Changing a minibinder against a Pedobacter DUF4397 protein

The target is a DUF4397 domain-containing protein from Pedobacter, and the sequence here may be one domain of it. Its binding site consists mostly of loops, with a few strand residues alongside.

Target sequence: MKKYLLFLLISCAGLSSCKKEVLIPGSSNRTILADIAANSWVLSNDGLYYSTVINVPENNANFNQAGHILVSMSFENPDIYEGLPQVYAGDSYTFTSKPGSVTIYINDAYNKVRPVPPNGITTAKITLIDAELID

The binder is a 91-residue minibinder that meets this site with two helices.

Starting design: NELSEEEREVLEILAYKVDIQINQIKKSSDKENFKKALVDYLEFNFEMAKEEGHEKLFDIILEYIKERLIDPEYKELVEEIEKLVEKIKSQ

All structures and binding verdicts here are computed predictions, and no experiment stands behind them. Each step changes the baseline, meaning the best design so far, and is compared with it.

On the binder, Val10 in helix 1 rests against target Lys112, while Tyr41 in helix 2 lies against target Arg114 and Val116 and hydrogen-bonds to the Arg114 backbone. Does Val10→Ala with Tyr41→Glu compromise binding? Yes, predicted binding is badly compromised. The variant has no reliable placement on the target. Lost nonpolar contact or the new charge could be responsible, but the two changes cannot be separated.

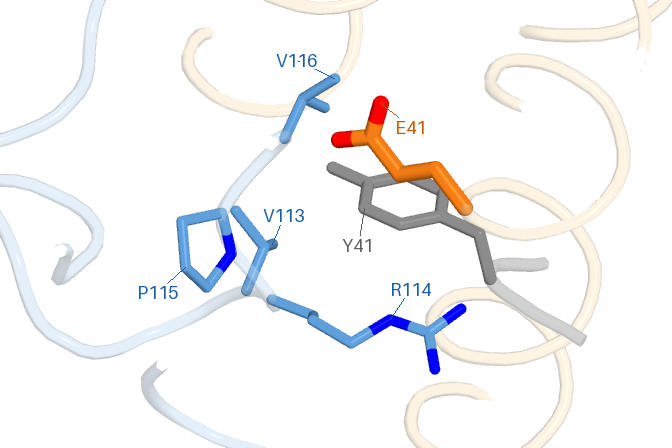
Tyr41→Glu near target Arg114 and Val116, with the old side chain gray, the new one orange and target residues blue. Dashes in these pictures mark polar contacts in a single prediction; the description keeps to bonds found in a majority of the models.

Binder Lys36, in helix 2, makes no lasting contact with the target. Does Lys36→Ala improve or worsen binding? Neither; the prediction looks neutral. Alanine also stays clear of the target, which probably explains the indifference, and the baseline keeps its lysine.

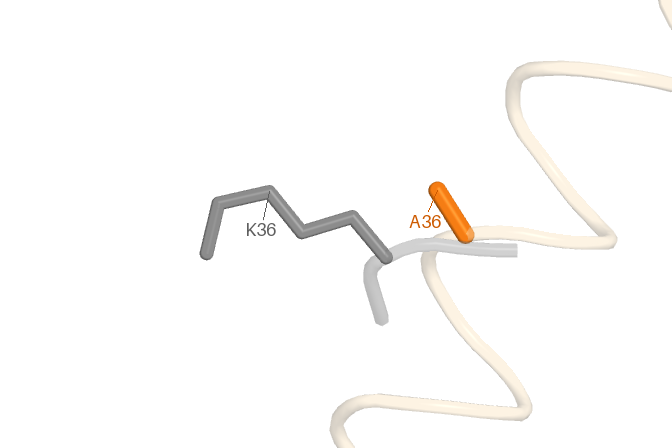
Lys36→Ala, with no target residue near enough to draw.

Binder Lys17, in helix 1, forms salt bridges with target Asp91 and Asp108 and touches Gly90, Val113 and Val116. Does Lys17→Glu affect binding? It seems to: predicted binding weakens greatly. No dependable bound arrangement emerges. The likely cause is that a negative charge now faces aspartates, turning attraction into repulsion.

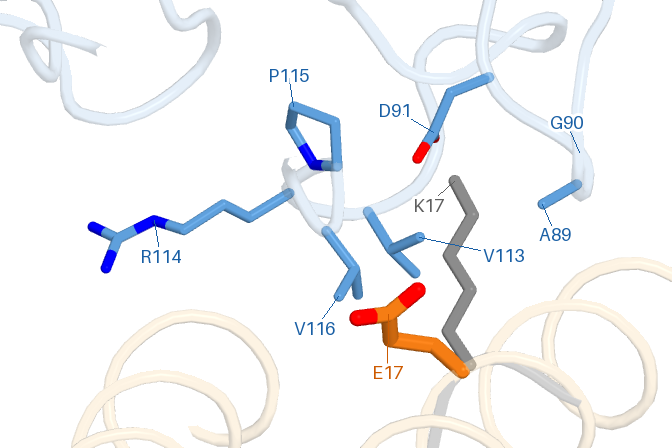
Lys17→Glu, overlaid on the earlier design's pose, near target Asp91, Val113 and Val116.

Binder Gln21, in helix 1, touches target Val116, and binder Phe44, in helix 2, sits against target Gly47, Leu48 and Arg114. Tighter or looser binding after Gln21→Asn with Phe44→Arg? Much looser, by prediction. The binder's position becomes uncertain. The new arginine may repel target Arg114, and the shorter asparagine may fall short of Val116, though neither effect is isolated.

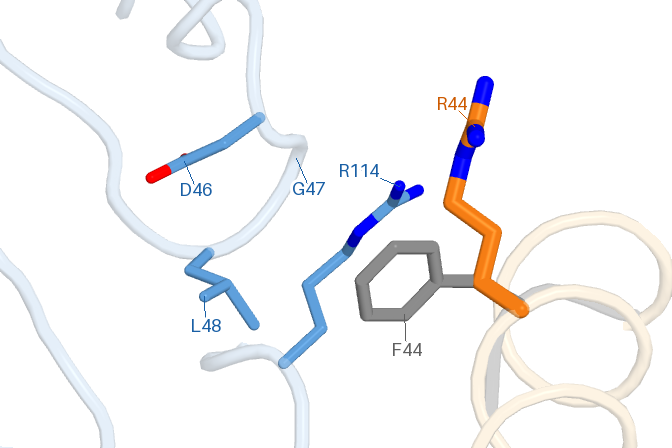
Phe44→Arg, overlaid on the earlier design's pose, near target Gly47, Leu48 and Arg114.

Binder Asn45, in helix 2, touches target Val113 and hydrogen-bonds to the backbone of Arg114. Is the Asn45→Glu variant a poorer binder than the baseline? No, it is predicted to be about equivalent. Glutamate keeps these interactions, presumably because it too can accept a hydrogen bond. Binder Glu9 gains a salt bridge to target Lys112 without evident benefit, and the change is not kept.

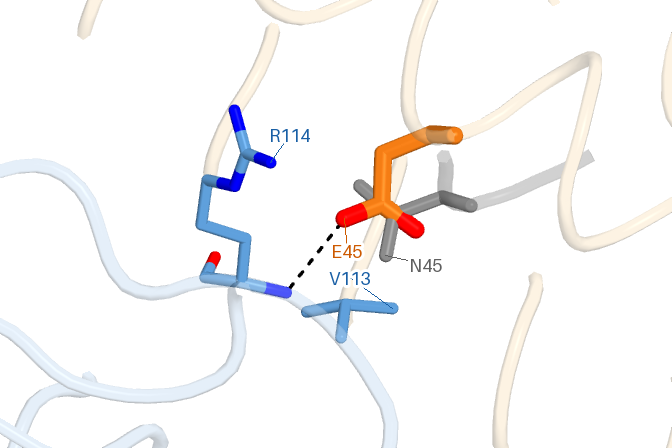
Asn45→Glu beside target Val113 and Arg114.

Binder Lys17 pairs with target Asp91 and Asp108 while lying along Val113 and Val116. Does Lys17→Phe compromise binding? Yes, severely, according to the prediction. The complex cannot be modelled with confidence. An aromatic ring might suit the valines, but it offers the aspartates no countercharge, which suggests that nonpolar contact alone is not enough here.

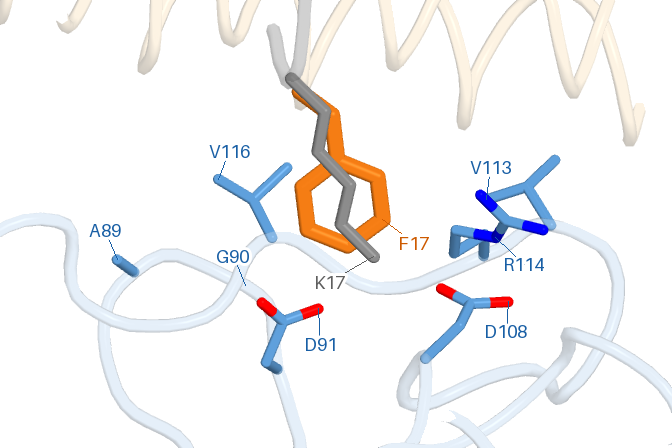
Lys17→Phe among target Asp91, Asp108, Val113 and Val116.

Binder Tyr41 contacts target Val116 and Arg114, including a hydrogen bond to the latter's backbone. Does Tyr41→Gln improve or worsen binding? It worsens predicted binding, and leaves no trustworthy picture of the contacts. A fairly long, flexible polar side chain may fit poorly against this stretch of target loop.

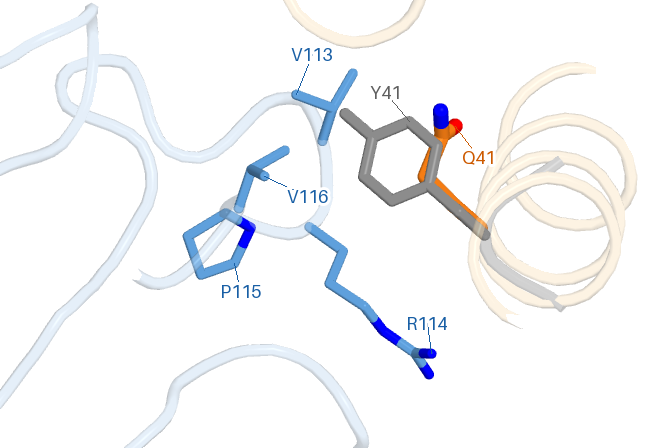
Tyr41→Gln, overlaid on the earlier design's pose, near target Arg114, Pro115 and Val116.

In helix 1 of the binder, Glu6 only grazes target Lys112, and Gln21 rests on target Val116. Does Glu6→Tyr with Gln21→Trp affect binding? It seems to: computed binding weakens. The variant finds no convincing position on the target. Tryptophan may be too bulky beside Val116, but removing a negative charge near Lys112 could also contribute.

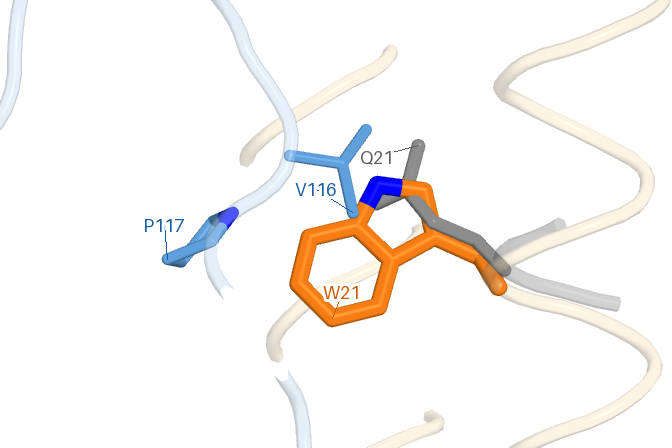
Gln21→Trp beside target Val116 and Pro117.

The ring of binder Phe44 lies against target Gly47, Leu48 and Arg114. Tighter or looser binding after Phe44→Asp? Neither, really, in the prediction. Aspartate retains only the contact with Arg114. Either the ring's other contacts are worth little, or a negative charge near the arginine offsets their loss, although no salt bridge appears. The baseline keeps Phe44.

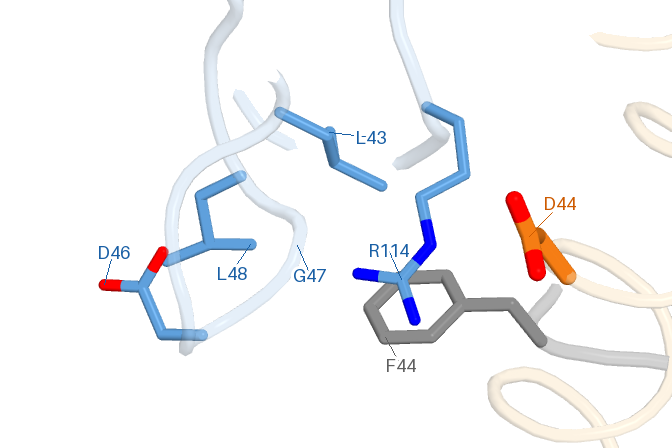
Phe44→Asp near target Asp46, Gly47, Leu48 and Arg114.

Binder Gln21 meets target Val116, while binder Asp40, in helix 2, just brushes target Arg114. Is the variant with Gln21→Arg and Asp40→Ser a poorer binder than the baseline? Yes, it is predicted to be far poorer. Its contacts cannot be read reliably. Both changes make the binder more positive, which may sit badly with a target loop carrying Lys112 and Arg114.

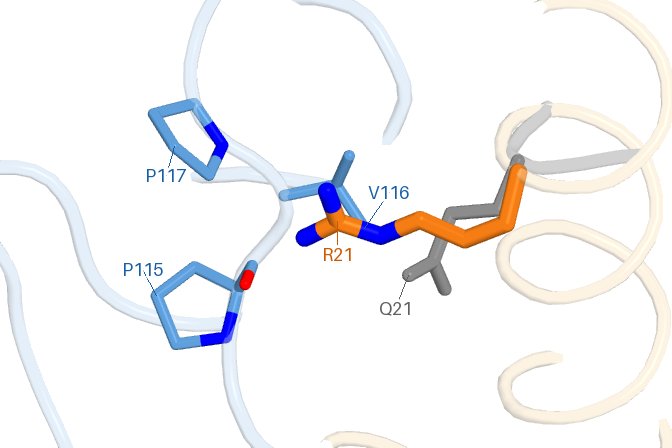
Gln21→Arg, overlaid on the earlier design's pose, near target Pro115, Val116 and Pro117.

Binder Leu14, in helix 1, leans on target Val113, one turn from the binder's Lys17 and its salt bridges to target Asp91 and Asp108. Does Leu14→Ile with Lys17→Val compromise binding? Yes, predicted binding suffers greatly, and no credible complex forms. The share due to isoleucine is unknown, but the result matches the other replacements of Lys17, all of which remove its positive charge.

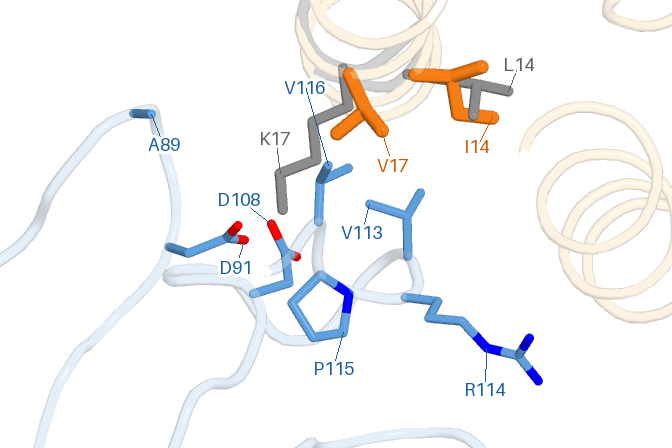
Leu14→Ile and Lys17→Val, overlaid on the earlier design's pose, near target Asp91, Asp108 and Val113.

In helix 2 of the binder, Tyr41 engages target Arg114 and Val116, and Met48 touches target Leu48. Does Tyr41→Ser with Met48→Phe improve or worsen binding? Neither; the pair is computed to be about neutral and is not kept. Serine scarcely reaches Arg114, and phenylalanine contacts target Lys112 instead of Leu48. The tyrosine's contacts therefore seem dispensable, although one change could be masking the other.

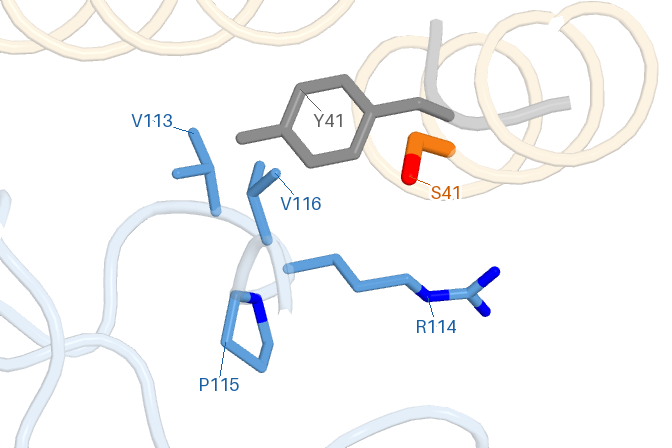
Tyr41→Ser near target Val113, Arg114, Pro115 and Val116.

Binder Gln24, in helix 1, touches target Asn119, while binder Ala49, in helix 2, has no consistent target contact. Does Gln24→Phe with Ala49→Leu affect binding? It seems to: predicted binding improves, and both changes enter the baseline. Phenylalanine keeps the Asn119 contact and also reaches target Val116, a suitable nonpolar partner. Leucine stays off the target but might improve the binder's own packing, so the credit belongs to the pair.

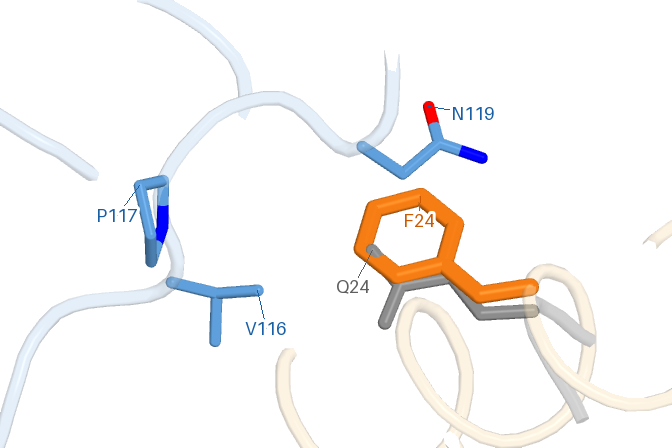
Gln24→Phe beside target Val116, Pro117 and Asn119.

Binder Ala37, in helix 2, does not regularly touch the target. Tighter or looser binding after Ala37→Leu? Tighter, by prediction, and leucine is carried forward. It makes no lasting target contact either, so the contacts do not explain the gain. The larger side chain may help steady the binder's helices.

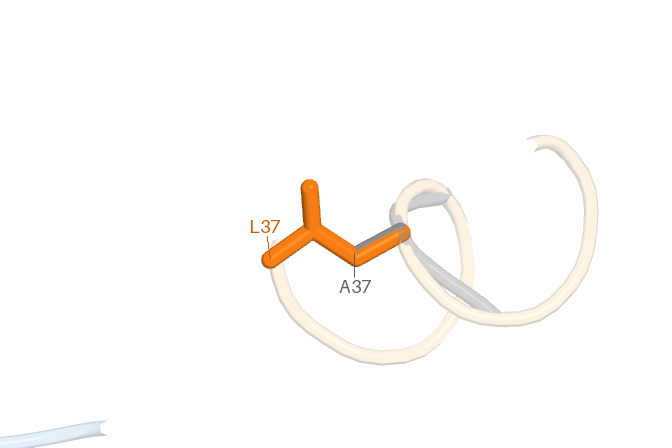
Ala37→Leu, with no target residue close enough to show.

Binder Phe34, in helix 2, rests against target Asn119. Is the Phe34→Val variant a poorer binder than the baseline? No, it is predicted to be a better one, and it becomes the baseline. Valine only skims Asn119, so the gain comes with less contact. Perhaps a smaller side chain leaves more room for binder Phe24, which meets the same target residue.

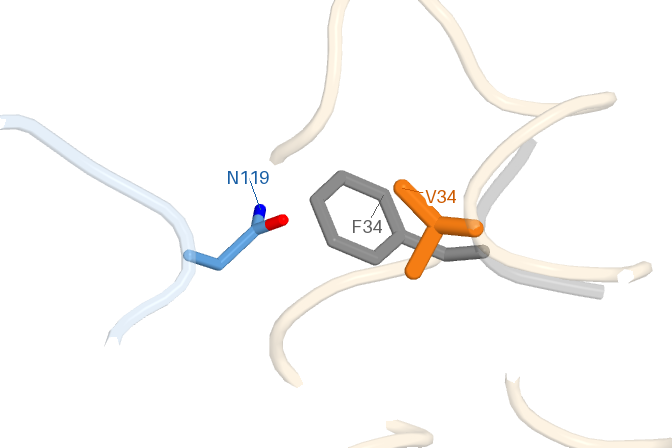
Phe34→Val beside target Asn119.

Binder Asn45 sits against target Val113, hydrogen-bonded to the Arg114 backbone. Does Asn45→Tyr compromise binding? Yes, modelled binding is heavily compromised. The binder can no longer be placed with any certainty. A large, rigid ring probably cannot fit so close to the target backbone while preserving the hydrogen bond.

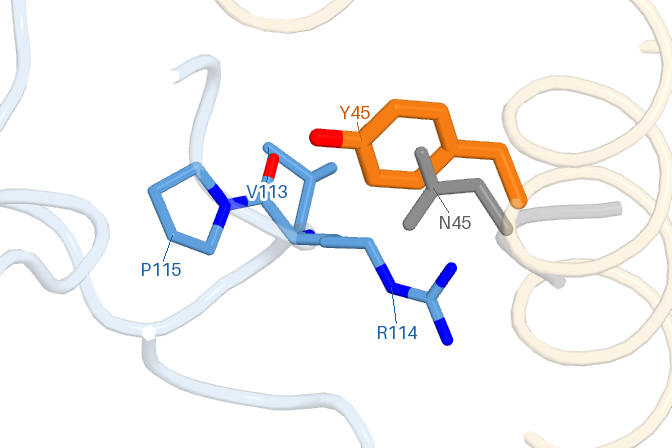
Asn45→Tyr, overlaid on the earlier design's pose, near target Val113, Arg114 and Pro115.

Binder Tyr41 still lies against target Arg114 and Val116, with its hydrogen bond to the Arg114 backbone. Does Tyr41→Ser alone improve or worsen binding? It improves predicted binding, and serine joins the baseline. It hardly touches Arg114. Binder Glu6 also loses a salt bridge to target Lys112, and binder Lys17 stops packing against target Gly90. These losses do not account for a gain, though a small side chain may let the helix settle more comfortably. The earlier neutral result included Met48→Phe and used a different baseline, and either could explain the difference.

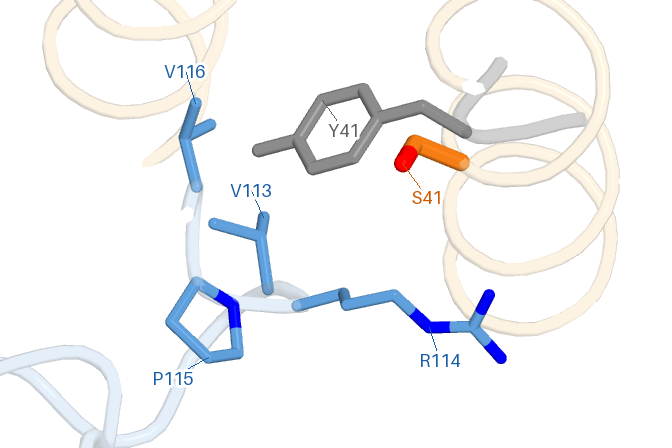
Tyr41→Ser facing the target segment from Val113 to Val116.

Binder Asn45 retains its contact with target Val113 and its hydrogen bond to the Arg114 backbone. Does Asn45→Gln affect binding? It seems to: predicted binding weakens. Glutamine still touches Val113, as binder Ile13 now does too, but the hydrogen bond is gone. Glutamate, of similar length, kept that bond and was tolerated in the starting design, so the lost bond is a likelier cause than length alone.

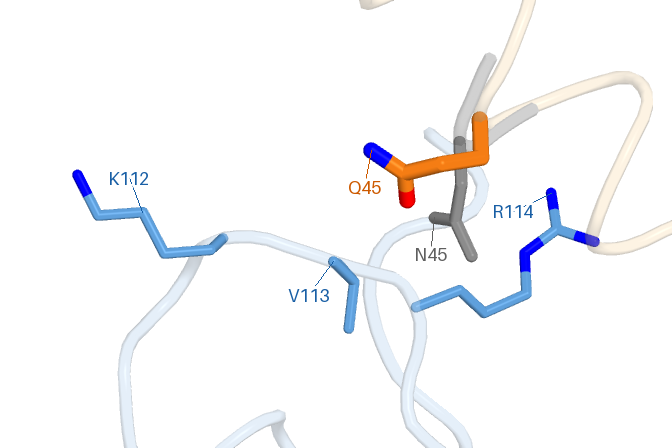
Asn45→Gln near target Lys112, Val113 and Arg114.

Binder Ser41 makes only glancing contact with target Arg114. Tighter or looser binding after Ser41→Gln? Far looser, in the prediction. Yet glutamine lies against Arg114 and hydrogen-bonds to target Tyr50 and the Pro115 backbone, and binder Glu6 regains its salt bridge to target Lys112. Meanwhile, binder Leu14 loses its contact with target Val113. Accommodating glutamine may shift the binder and cost more in fit than the new polar contacts repay.

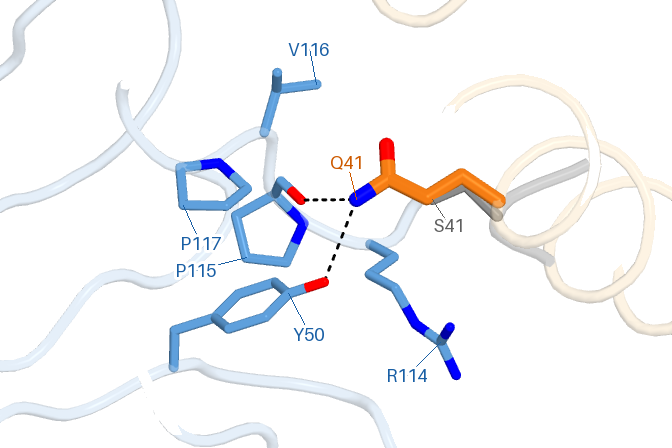
Ser41→Gln among target Tyr50, Arg114, Pro115 and Val116.

The best design overall carries Gln24→Phe, Phe34→Val, Ala37→Leu, Tyr41→Ser and Ala49→Leu. It is predicted to bind far better than the starting design, and its interface is modelled with confidence.

Final design: NELSEEEREVLEILAYKVDIQINFIKKSSDKENVKKLLVDSLEFNFEMLKEEGHEKLFDIILEYIKERLIDPEYKELVEEIEKLVEKIKSQ

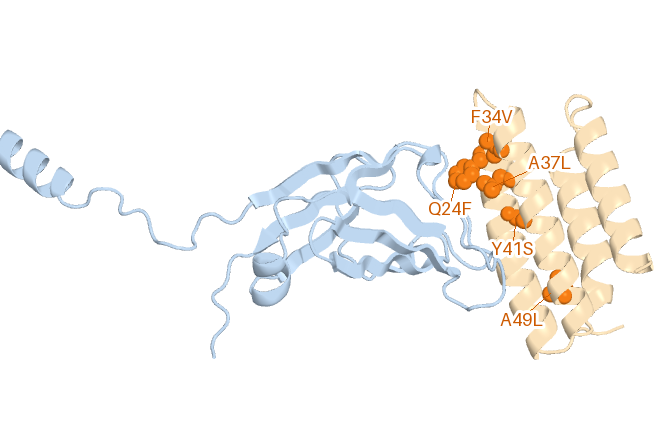
The whole final complex, with the target pale blue, the binder pale orange and side chains that differ from the start as orange spheres.

Against this target, the predictions favor a binder anchored by Lys17, which pairs with target Asp91 and Asp108, hydrogen-bonds to the Gly90 backbone and lies along Val113 and Val116. They also favor a side chain at binder position 45 that hydrogen-bonds to the target Arg114 backbone, as asparagine and glutamate do. Around these, binder Val10, Ile13, Leu14, Gln21 and Phe24 cover the target loop from Tyr110 to Asn119, and binder Tyr16 meets target Ala89. Binder position 44 accepts phenylalanine or aspartate.

Elsewhere on the binder, the predictions favor smaller side chains at 34 and 41, valine and serine respectively, along with leucine at 37 and the pairing of Phe24 with Leu49. They disfavor replacing Lys17, placing tyrosine or glutamine at 45, and placing glutamine at 41, even when it adds hydrogen bonds. Every variant that replaces Gln21 also fares worse, though always alongside a second change, so keeping it is the cautious choice.